Review of binder mutations against a DUF1508 domain from Rhodococcus

The target was a DUF1508 domain-containing protein from Rhodococcus, and the sequence used may be one domain of it. The binder was a 94-residue minibinder. Treat every structure and every binding effect below as a computed prediction, not a measurement.

Target sequence: MTIPSLHTVRLYIARDGFRWHRKAANGRIVSESGEAYTTKGAALEGLSMSNRDTDNYTFIDDTEEQS

The site on the target combined a helix (Lys40 to Ser48), a strand (Thr58 to Asp61) and the loops beside them. Its greasy part was centered on Leu44 and Phe59. Around that lay many charges: acidic Glu45, Asp55, Asp61, Asp62, Glu64 and Glu65, and basic Lys40 and Arg52.

Starting binder sequence: MAKRLTIELSKRTARRLRRLVRDVLRRAGGLDAEPLSSSPGFARYIKAASDYLARVVAKGDADEATRRAYDILSGYARILGRFPPKNVRFIVSD

Predicted structure:
Amino acid sequence: MTIPSLHTVRLYIARDGFRWHRKAANGRIVSESGEAYTTKGAALEGLSMSNRDTDNYTFIDDTEEQS
Amino acid sequence: MAKRLTIELSKRTARRLRRLVRDVLRRAGGLDAEPLSSSPGFARYIKAASDYLARVVAKGDADEATRRAYDILSGYARILGRFPPKNVRFIVSD
């Protein structure tokens, strides 16, 4: 059995565009995007490049509000 | 320990992503529009759809809907590409 991820990386929609943050198990934000991204793909790319040091984090796509 | 990736989606996001992948693969002439029963299968389909759309966008005449699809699927493909498909798990939550 693998050790479960202790972090989550959450992609979400803010008023100024797409943003992400990474949280530790205790809920503390340990990293986050700087400026908002204009497209979802740009945010996913930035998130992927900024979070290269984890093998077992949970990625949460919380952007279904785009209608 | 093997590397793994867990992706959590709402029911709505999962439904929209599956439909998007299916629509793109049908456009590519693929017959792999079967319901996806496994996370590794879905990961492979996302990568395949993204690869197809990269070629379409490279031609320079893709419409807005195609460019949006590529934007989303290529973003996902970049994350997924760091892991063997067998190590990817999709979780659908309310």

In the starting model, the binder's first strand (residues 6 to 9) paired with the target strand through backbone hydrogen bonds from Thr6 and Glu8. The binder's third helix lay along the target helix, with Asp71, Ile72, Tyr76, Arg78, Ile79 and Arg82 facing it. The first binder helix reached toward the target's acidic loop. This was the first working design.

1. Methionine 1 to asparagine, alanine 2 to valine, glycine 75 to methionine and tyrosine 76 to methionine in the binder: together these were predicted to weaken binding to the target greatly. Tyr76, on the third helix, had packed against target Leu44 and Phe59 and hydrogen-bonded to target Asp61. Gly75 had only grazed Gly41 and Leu44, and the two terminal residues had no lasting contact. The mutant could not be placed reliably on the target, so its new contacts can't be read. Methionine has neither the aromatic ring nor the hydroxyl of tyrosine, which may have mattered, but four mutations came together. The working design was unchanged.

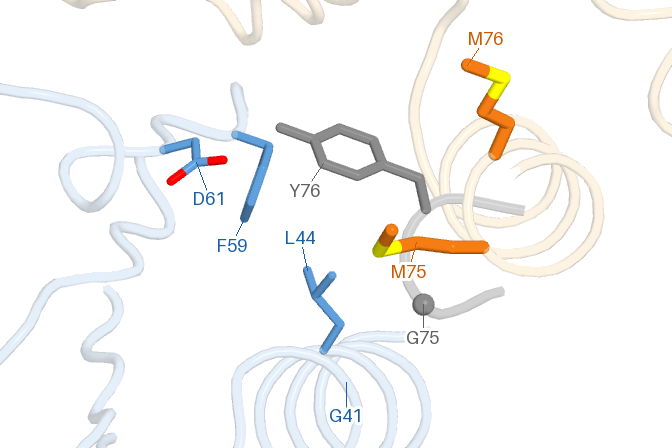
Tyrosine 76 to methionine and glycine 75 to methionine, near target Gly41, Leu44, Phe59 and Asp61; old side chains are gray, new ones orange and target residues blue. Dashes in these pictures mark polar contacts in a single prediction; the text follows the consensus of the predictions, so the two can differ.

2. The binder with lysine 3 to proline was predicted to be a far stronger hit than the working design. Lys3, in the loop before the first strand, had packed against target Asp55. Pro3 made only slight contact with Thr54 and Asp55, while the backbone of neighboring Arg4 gained a hydrogen bond to Thr54. That bond may have helped, but the contacts do not account for so large a gain. Proline 3 was carried forward.

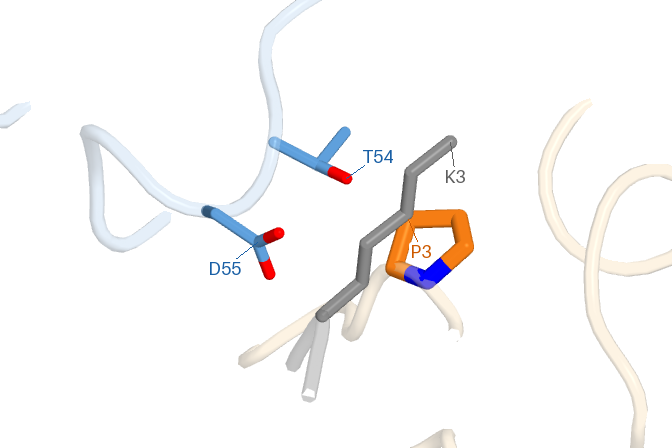
Lysine 3 to proline, beside target Thr54 and Asp55.

3. Arginine 4 to alanine, glutamate 8 to methionine, arginine 12 to aspartate and arginine 16 to methionine: predicted binding deteriorated versus the working design. Met8 kept the strand's backbone bonds to target Phe59 and Asp61 and packed on Thr58 and Ile60. Elsewhere, contacts were lost. Ala4 no longer made the backbone bonds to Thr54 and Asp55, and Met16 lost its predecessor's side-chain bond to the backbone of Glu64. Arg12 had packed on Glu64, whereas Asp12 set a negative charge near that acid. This repulsion was a likely cost, though its share can't be separated. None of the four was kept.

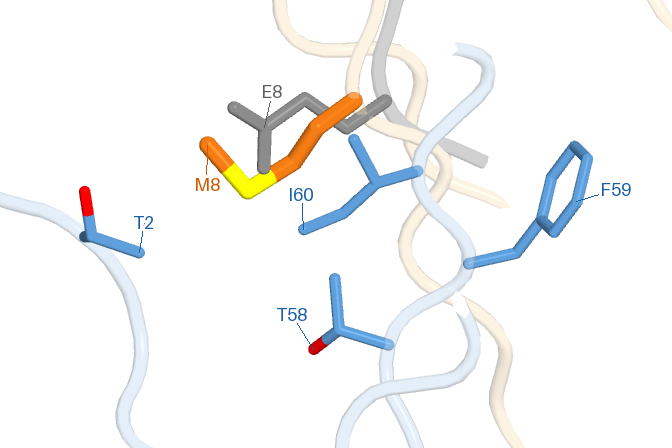
Glutamate 8 to methionine, with target Thr58, Phe59 and Ile60 nearby.

4. For the mutant with proline 3 to valine and tyrosine 76 to leucine, predicted affinity went down sharply. Pro3 had made only light contact with target Thr54 and Asp55, while Tyr76 sat on Leu44 and Phe59 with a hydrogen bond to Asp61. The model gave no dependable placement for either new residue. Leucine is greasy but cannot make tyrosine's hydrogen bond, a possible reason for the loss; valine 3 may also have contributed. Proline 3 and tyrosine 76 stayed.

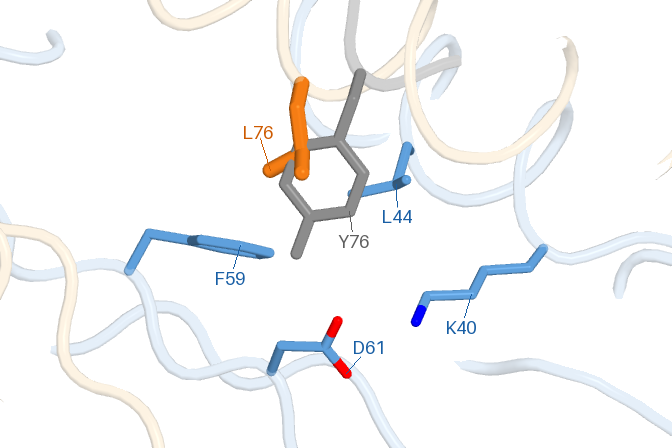
Tyrosine 76 to leucine, by target Lys40, Leu44, Phe59 and Asp61.

5. Leucine 9 to methionine and isoleucine 79 to leucine in the binder were together predicted to strengthen binding to the target. Residue 9, on the first strand, packed on target Asp61 before and after. Residue 79, on the third helix, moved its packing from Leu44 and Ser48 to Phe59. Leucine against an aromatic ring is a sound greasy pairing and may explain part of the gain, but the two mutations were not tested apart. Both were carried forward.

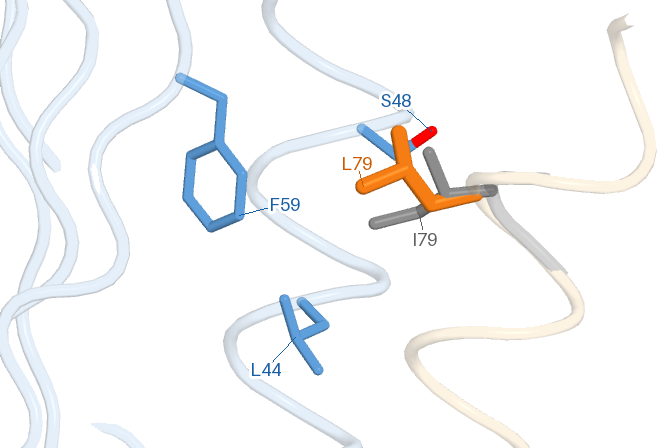
Isoleucine 79 to leucine, near target Leu44, Ser48 and Phe59.

6. The binder with glutamate 8 to arginine was predicted to be a comparable hit to the working design. The strand kept its backbone bonds to target Phe59 and Asp61, and the Arg8 side chain added packing on Thr58. Against that, the Arg4 backbone bond and Leu5 packing at Thr54 disappeared, as did Asp71's bond to the backbone of Lys40. These gains and losses may have offset each other. Glutamate 8 stayed in the working design.

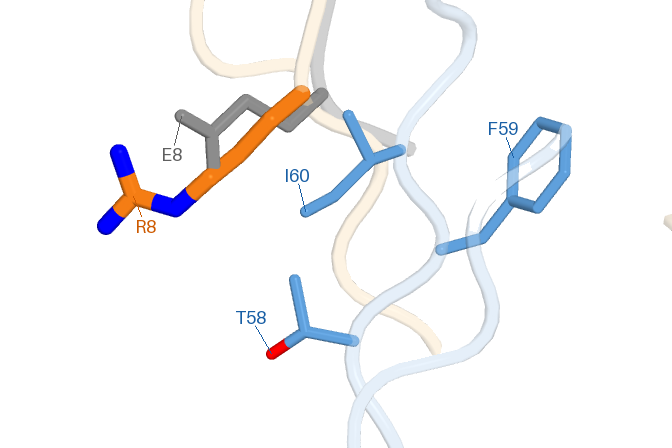
Glutamate 8 to arginine, along target Thr58, Phe59 and Ile60.

7. Methionine 9 to glutamine: predicted binding deteriorated severely versus the working design. Met9 had packed on target Asp61 from the first strand. Gln9 is similar in length but polar, and the model no longer settled on a reliable placement. As this was a single mutation, the predicted loss belongs to it. The likely inference is that this position needs a nonpolar side chain, as both leucine and methionine had provided. Methionine 9 was retained.

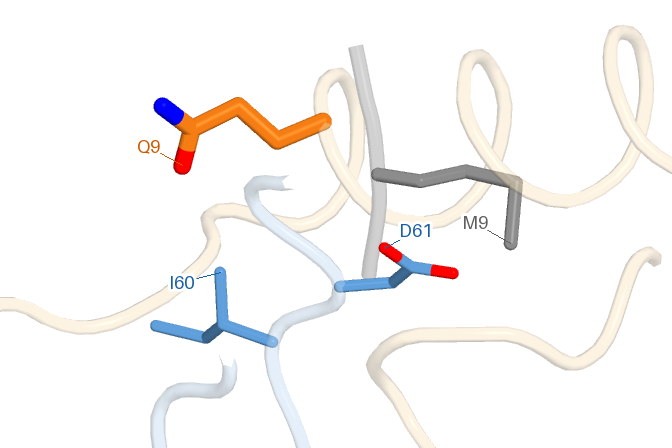
Methionine 9 to glutamine, laid onto the earlier design's pose, with target Ile60 and Asp61.

8. Predicted affinity for the threonine 13 to asparagine mutant stayed about the same. Thr13, on the first helix, had only brushed target Asp61, Thr63 and Glu64. Asn13 hydrogen-bonded through its side chain to both the backbone and the side chain of Asp61. At the same time, neighboring Arg12 lost its packing on Glu64, which may have cancelled the benefit. Threonine 13 remained.

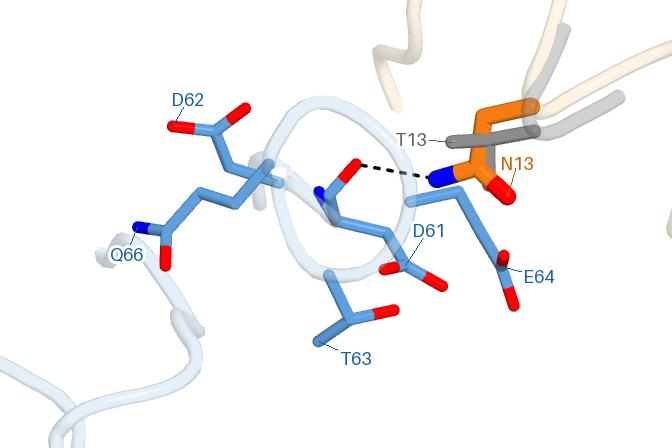
Threonine 13 to asparagine, facing target Asp61, Asp62, Thr63 and Glu64.

9. Glutamate 8 to arginine and arginine 16 to asparagine in the binder were predicted to leave binding to the target about as it was. Arg8 again packed on target Thr58 and kept the backbone bonds to Phe59 and Asp61. Arg16, on the first helix, had bonded to the backbone of Glu64, and Asn16 had no lasting contact. Asparagine is shorter, which may be why it lost touch; the lost bond brought no clear predicted penalty in this pair. Neither mutation was adopted.

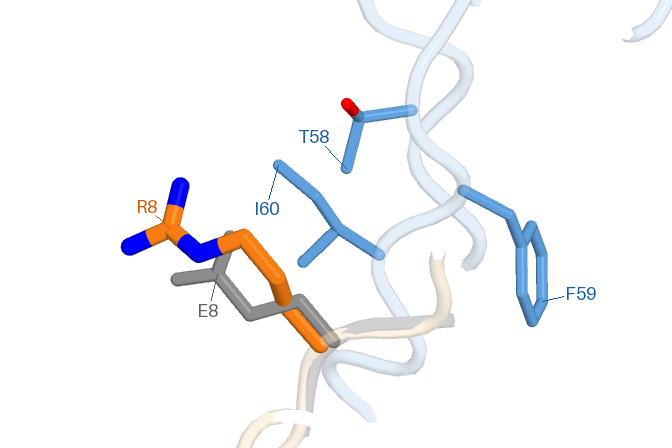
Glutamate 8 to arginine in the mutant that also changed residue 16, with target Thr58, Phe59 and Ile60.

10. The binder with proline 3 to lysine and arginine 78 to alanine was predicted to be a hit comparable to the working design. Lys3 touched target Asp55 as lightly as Pro3 had. Arg78, on the third helix, had packed on Glu45 and formed a salt bridge with it; Ala78, small and uncharged, merely grazed Glu45 and Ser48. The contacts at Thr54 from Arg4's backbone and Leu5 were lost too. Why all this cost so little is not evident from the contacts. Proline 3 and arginine 78 stayed.

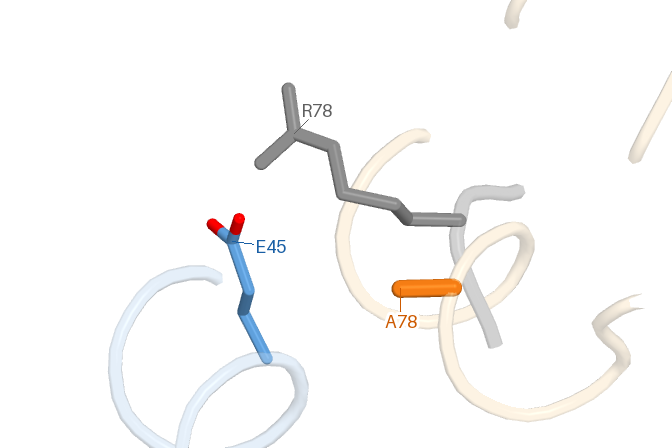
Arginine 78 to alanine, opposite target Glu45.

11. Tyrosine 76 to phenylalanine and arginine 82 to lysine: predicted binding held steady versus the working design. Phe76 packed on target Lys40 and Leu44 but gave up packing on Phe59 and the hydrogen bond to Asp61. Arg82 had bonded to the backbone of Arg52 despite the like charge nearby, whereas Lys82 made no lasting contact. Asp71 also lost its bond to the backbone of Lys40, while Leu79 gained packing on Ser48. Phenylalanine keeps tyrosine's aromatic ring, which may be why this change was tolerated here. Neither mutation was adopted.

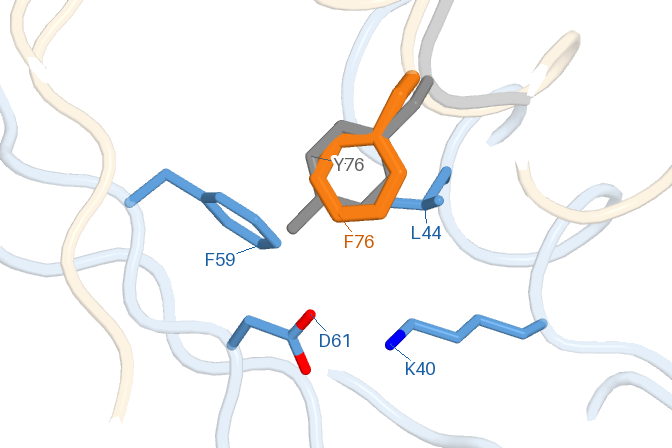
Tyrosine 76 to phenylalanine, near target Lys40, Leu44, Phe59 and Asp61.

12. For the mutant with leucine 5 to proline and isoleucine 7 to leucine, predicted affinity went down. Leu7 still packed on target Phe59, as Ile7 had. Pro5 only skimmed Thr54, where Leu5 had packed, and the Arg4 backbone bond to Thr54 was lost. New packing by Glu8 on Thr58 and Ile60 did not make up for this. Proline fits poorly within a strand, so it is the likelier culprit, though the pair was not split. Leucine 5 and isoleucine 7 stayed.

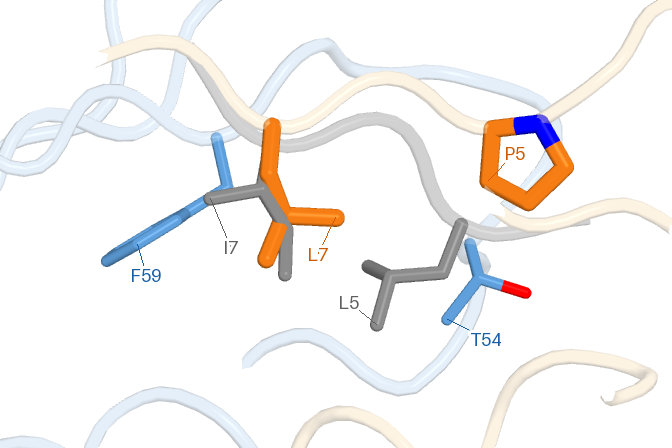
Leucine 5 to proline and isoleucine 7 to leucine, with target Thr54 and Phe59.

13. Isoleucine 7 to phenylalanine, arginine 12 to lysine, arginine 16 to phenylalanine and tyrosine 76 to phenylalanine in the binder were together predicted to weaken binding to the target greatly. Phe7 packed on target Phe59 and Asp61, and Phe76 still packed on Lys40, Leu44 and Phe59 but lost the bond to Asp61. Lys12 touched Glu64 only lightly, and Met9 lost its packing on Asp61. Phe16 exchanged a bond to the backbone of Glu64 for packing on Glu65; a greasy ring beside an acid is a poor match and may have contributed. No single mutation can be blamed, and none was kept.

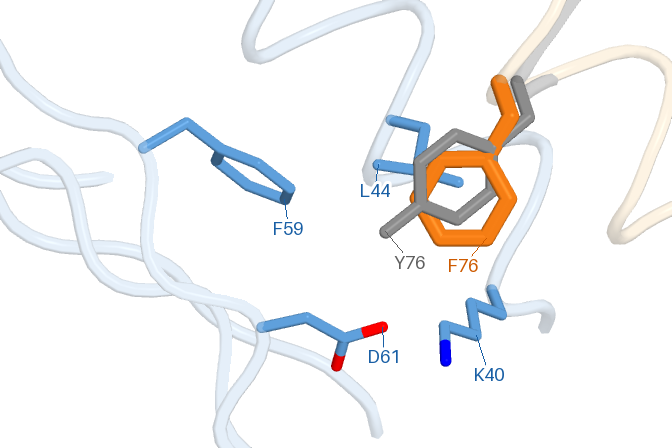
Tyrosine 76 to phenylalanine in the four-mutation binder, by target Lys40, Leu44, Phe59 and Asp61.

14. The binder with arginine 16 to proline, aspartate 71 to glutamate, isoleucine 72 to tryptophan and leucine 79 to alanine was predicted to be a far weaker hit than the working design. Asp71 had hydrogen-bonded to target Thr39 and to the backbone of Lys40 and Gly41; the longer Glu71 just grazed Thr39 and Gly41. Trp72 still packed on Lys40. Pro16 had no lasting contact, and Ala79 lost the packing on Phe59, as did Tyr76. Alanine's small size probably left the greasy center underfilled, but the four effects can't be separated. All four were dropped.

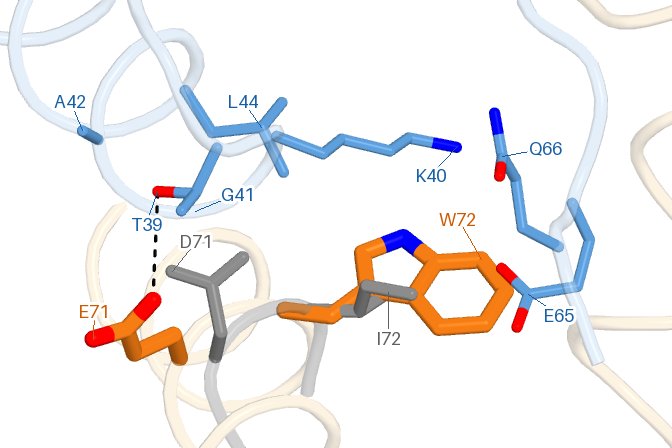
Aspartate 71 to glutamate and isoleucine 72 to tryptophan, around target Thr39, Lys40 and Gly41.

15. Leucine 5 to alanine and leucine 79 to asparagine: predicted binding deteriorated badly versus the working design. Ala5 no longer reached target Thr54, and the nearby Arg4 backbone bond was lost. Asn79 gained a side-chain bond to the backbone of Leu44 but gave up packing on Phe59. Arg16 also gained a bond to the backbone of Gln66. Replacing greasy contacts with polar or smaller ones was probably the main cost, shared between the two positions in unknown proportion. Both leucines stayed.

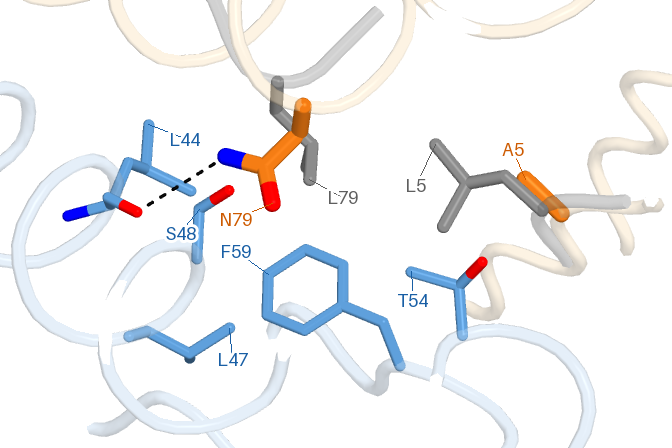
Leucine 79 to asparagine and leucine 5 to alanine, with target Leu44, Ser48, Thr54 and Phe59.

16. For the mutant with glutamate 8 to arginine, threonine 13 to asparagine, arginine 16 to asparagine and the binder's own aspartate 61 to asparagine, predicted affinity went up. Arg8 kept the strand's backbone bonds and packed on target Ile60. Asn13 bonded to the backbone and side chain of target Asp61, while Asn16 lightly touched Glu65. Binder residue 61 had no lasting target contact before or after. The first three mutations had brought no clear change when tried alone or as the 8 and 16 pair, so the gain came from binder Asn61 or from the combination; the contacts do not say which. All four were carried forward.

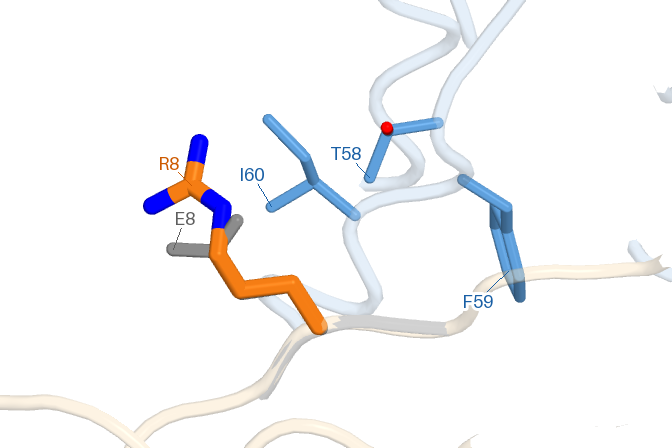
Glutamate 8 to arginine in the four-mutation binder, near target Thr58, Phe59 and Ile60.

17. Arginine 78 to alanine and lysine 86 to glutamate in the binder were predicted to leave binding to the target about as it was. Ala78 lost the salt bridge with target Glu45 and only brushed Glu45 and Ser48. Residue 86, in a loop, had no lasting contact in either form. Around them, Pro3 gained packing on Thr54 and Leu79 on Ser48, while Arg4's backbone bond and Leu5's packing at Thr54 were lost. These shifts may have balanced the missing charge pair. Neither mutation was adopted.

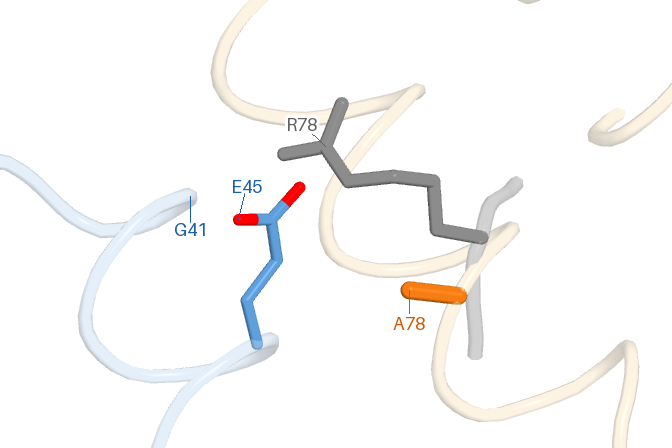
Arginine 78 to alanine, by target Gly41 and Glu45.

The best design overall was therefore the mutant from paragraph 16, predicted to bind far better than the starting binder. It carried proline 3, arginine 8, methionine 9, asparagine 13, asparagine 16, asparagine 61 and leucine 79.

Final binder sequence: MAPRLTIRMSKRNARNLRRLVRDVLRRAGGLDAEPLSSSPGFARYIKAASDYLARVVAKGNADEATRRAYDILSGYARLLGRFPPKNVRFIVSD

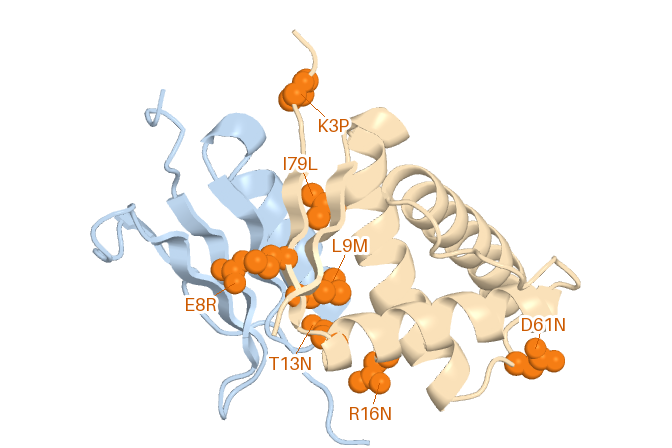
The whole final complex, with the target in pale blue, the binder in pale orange and the side chains that differ from the start as orange spheres.

For this target, the predictions favored a binder strand paired with target Phe59 and Asp61, backed by a helix over Leu44 and Phe59. Position 9 needed a nonpolar side chain; glutamine there gave the clearest single loss. Leucine at 5 and 79 and isoleucine at 7 were also favored, though their replacements were always tested in company. At 76, tyrosine was the safest choice: phenylalanine was tolerated in one pair, while leucine and methionine appeared only in much weaker mutants. Aspartate 71 suited the start of the target helix, and its one replacement, glutamate, came in a poor group.

Other positions were more forgiving. Residue 8 accepted glutamate or arginine, residue 13 threonine or asparagine, and residue 16 arginine or asparagine. The salt bridge from arginine 78 looked dispensable in two pairs. Proline 3 brought a large gain when introduced, yet lysine returned later in a pair without a clear loss, so its value may depend on context.

The predictions advise against polar side chains at the greasy contacts, proline within the pairing strand, and added negative charge near target Glu64. The last two rest on grouped mutations and deserve testing one at a time.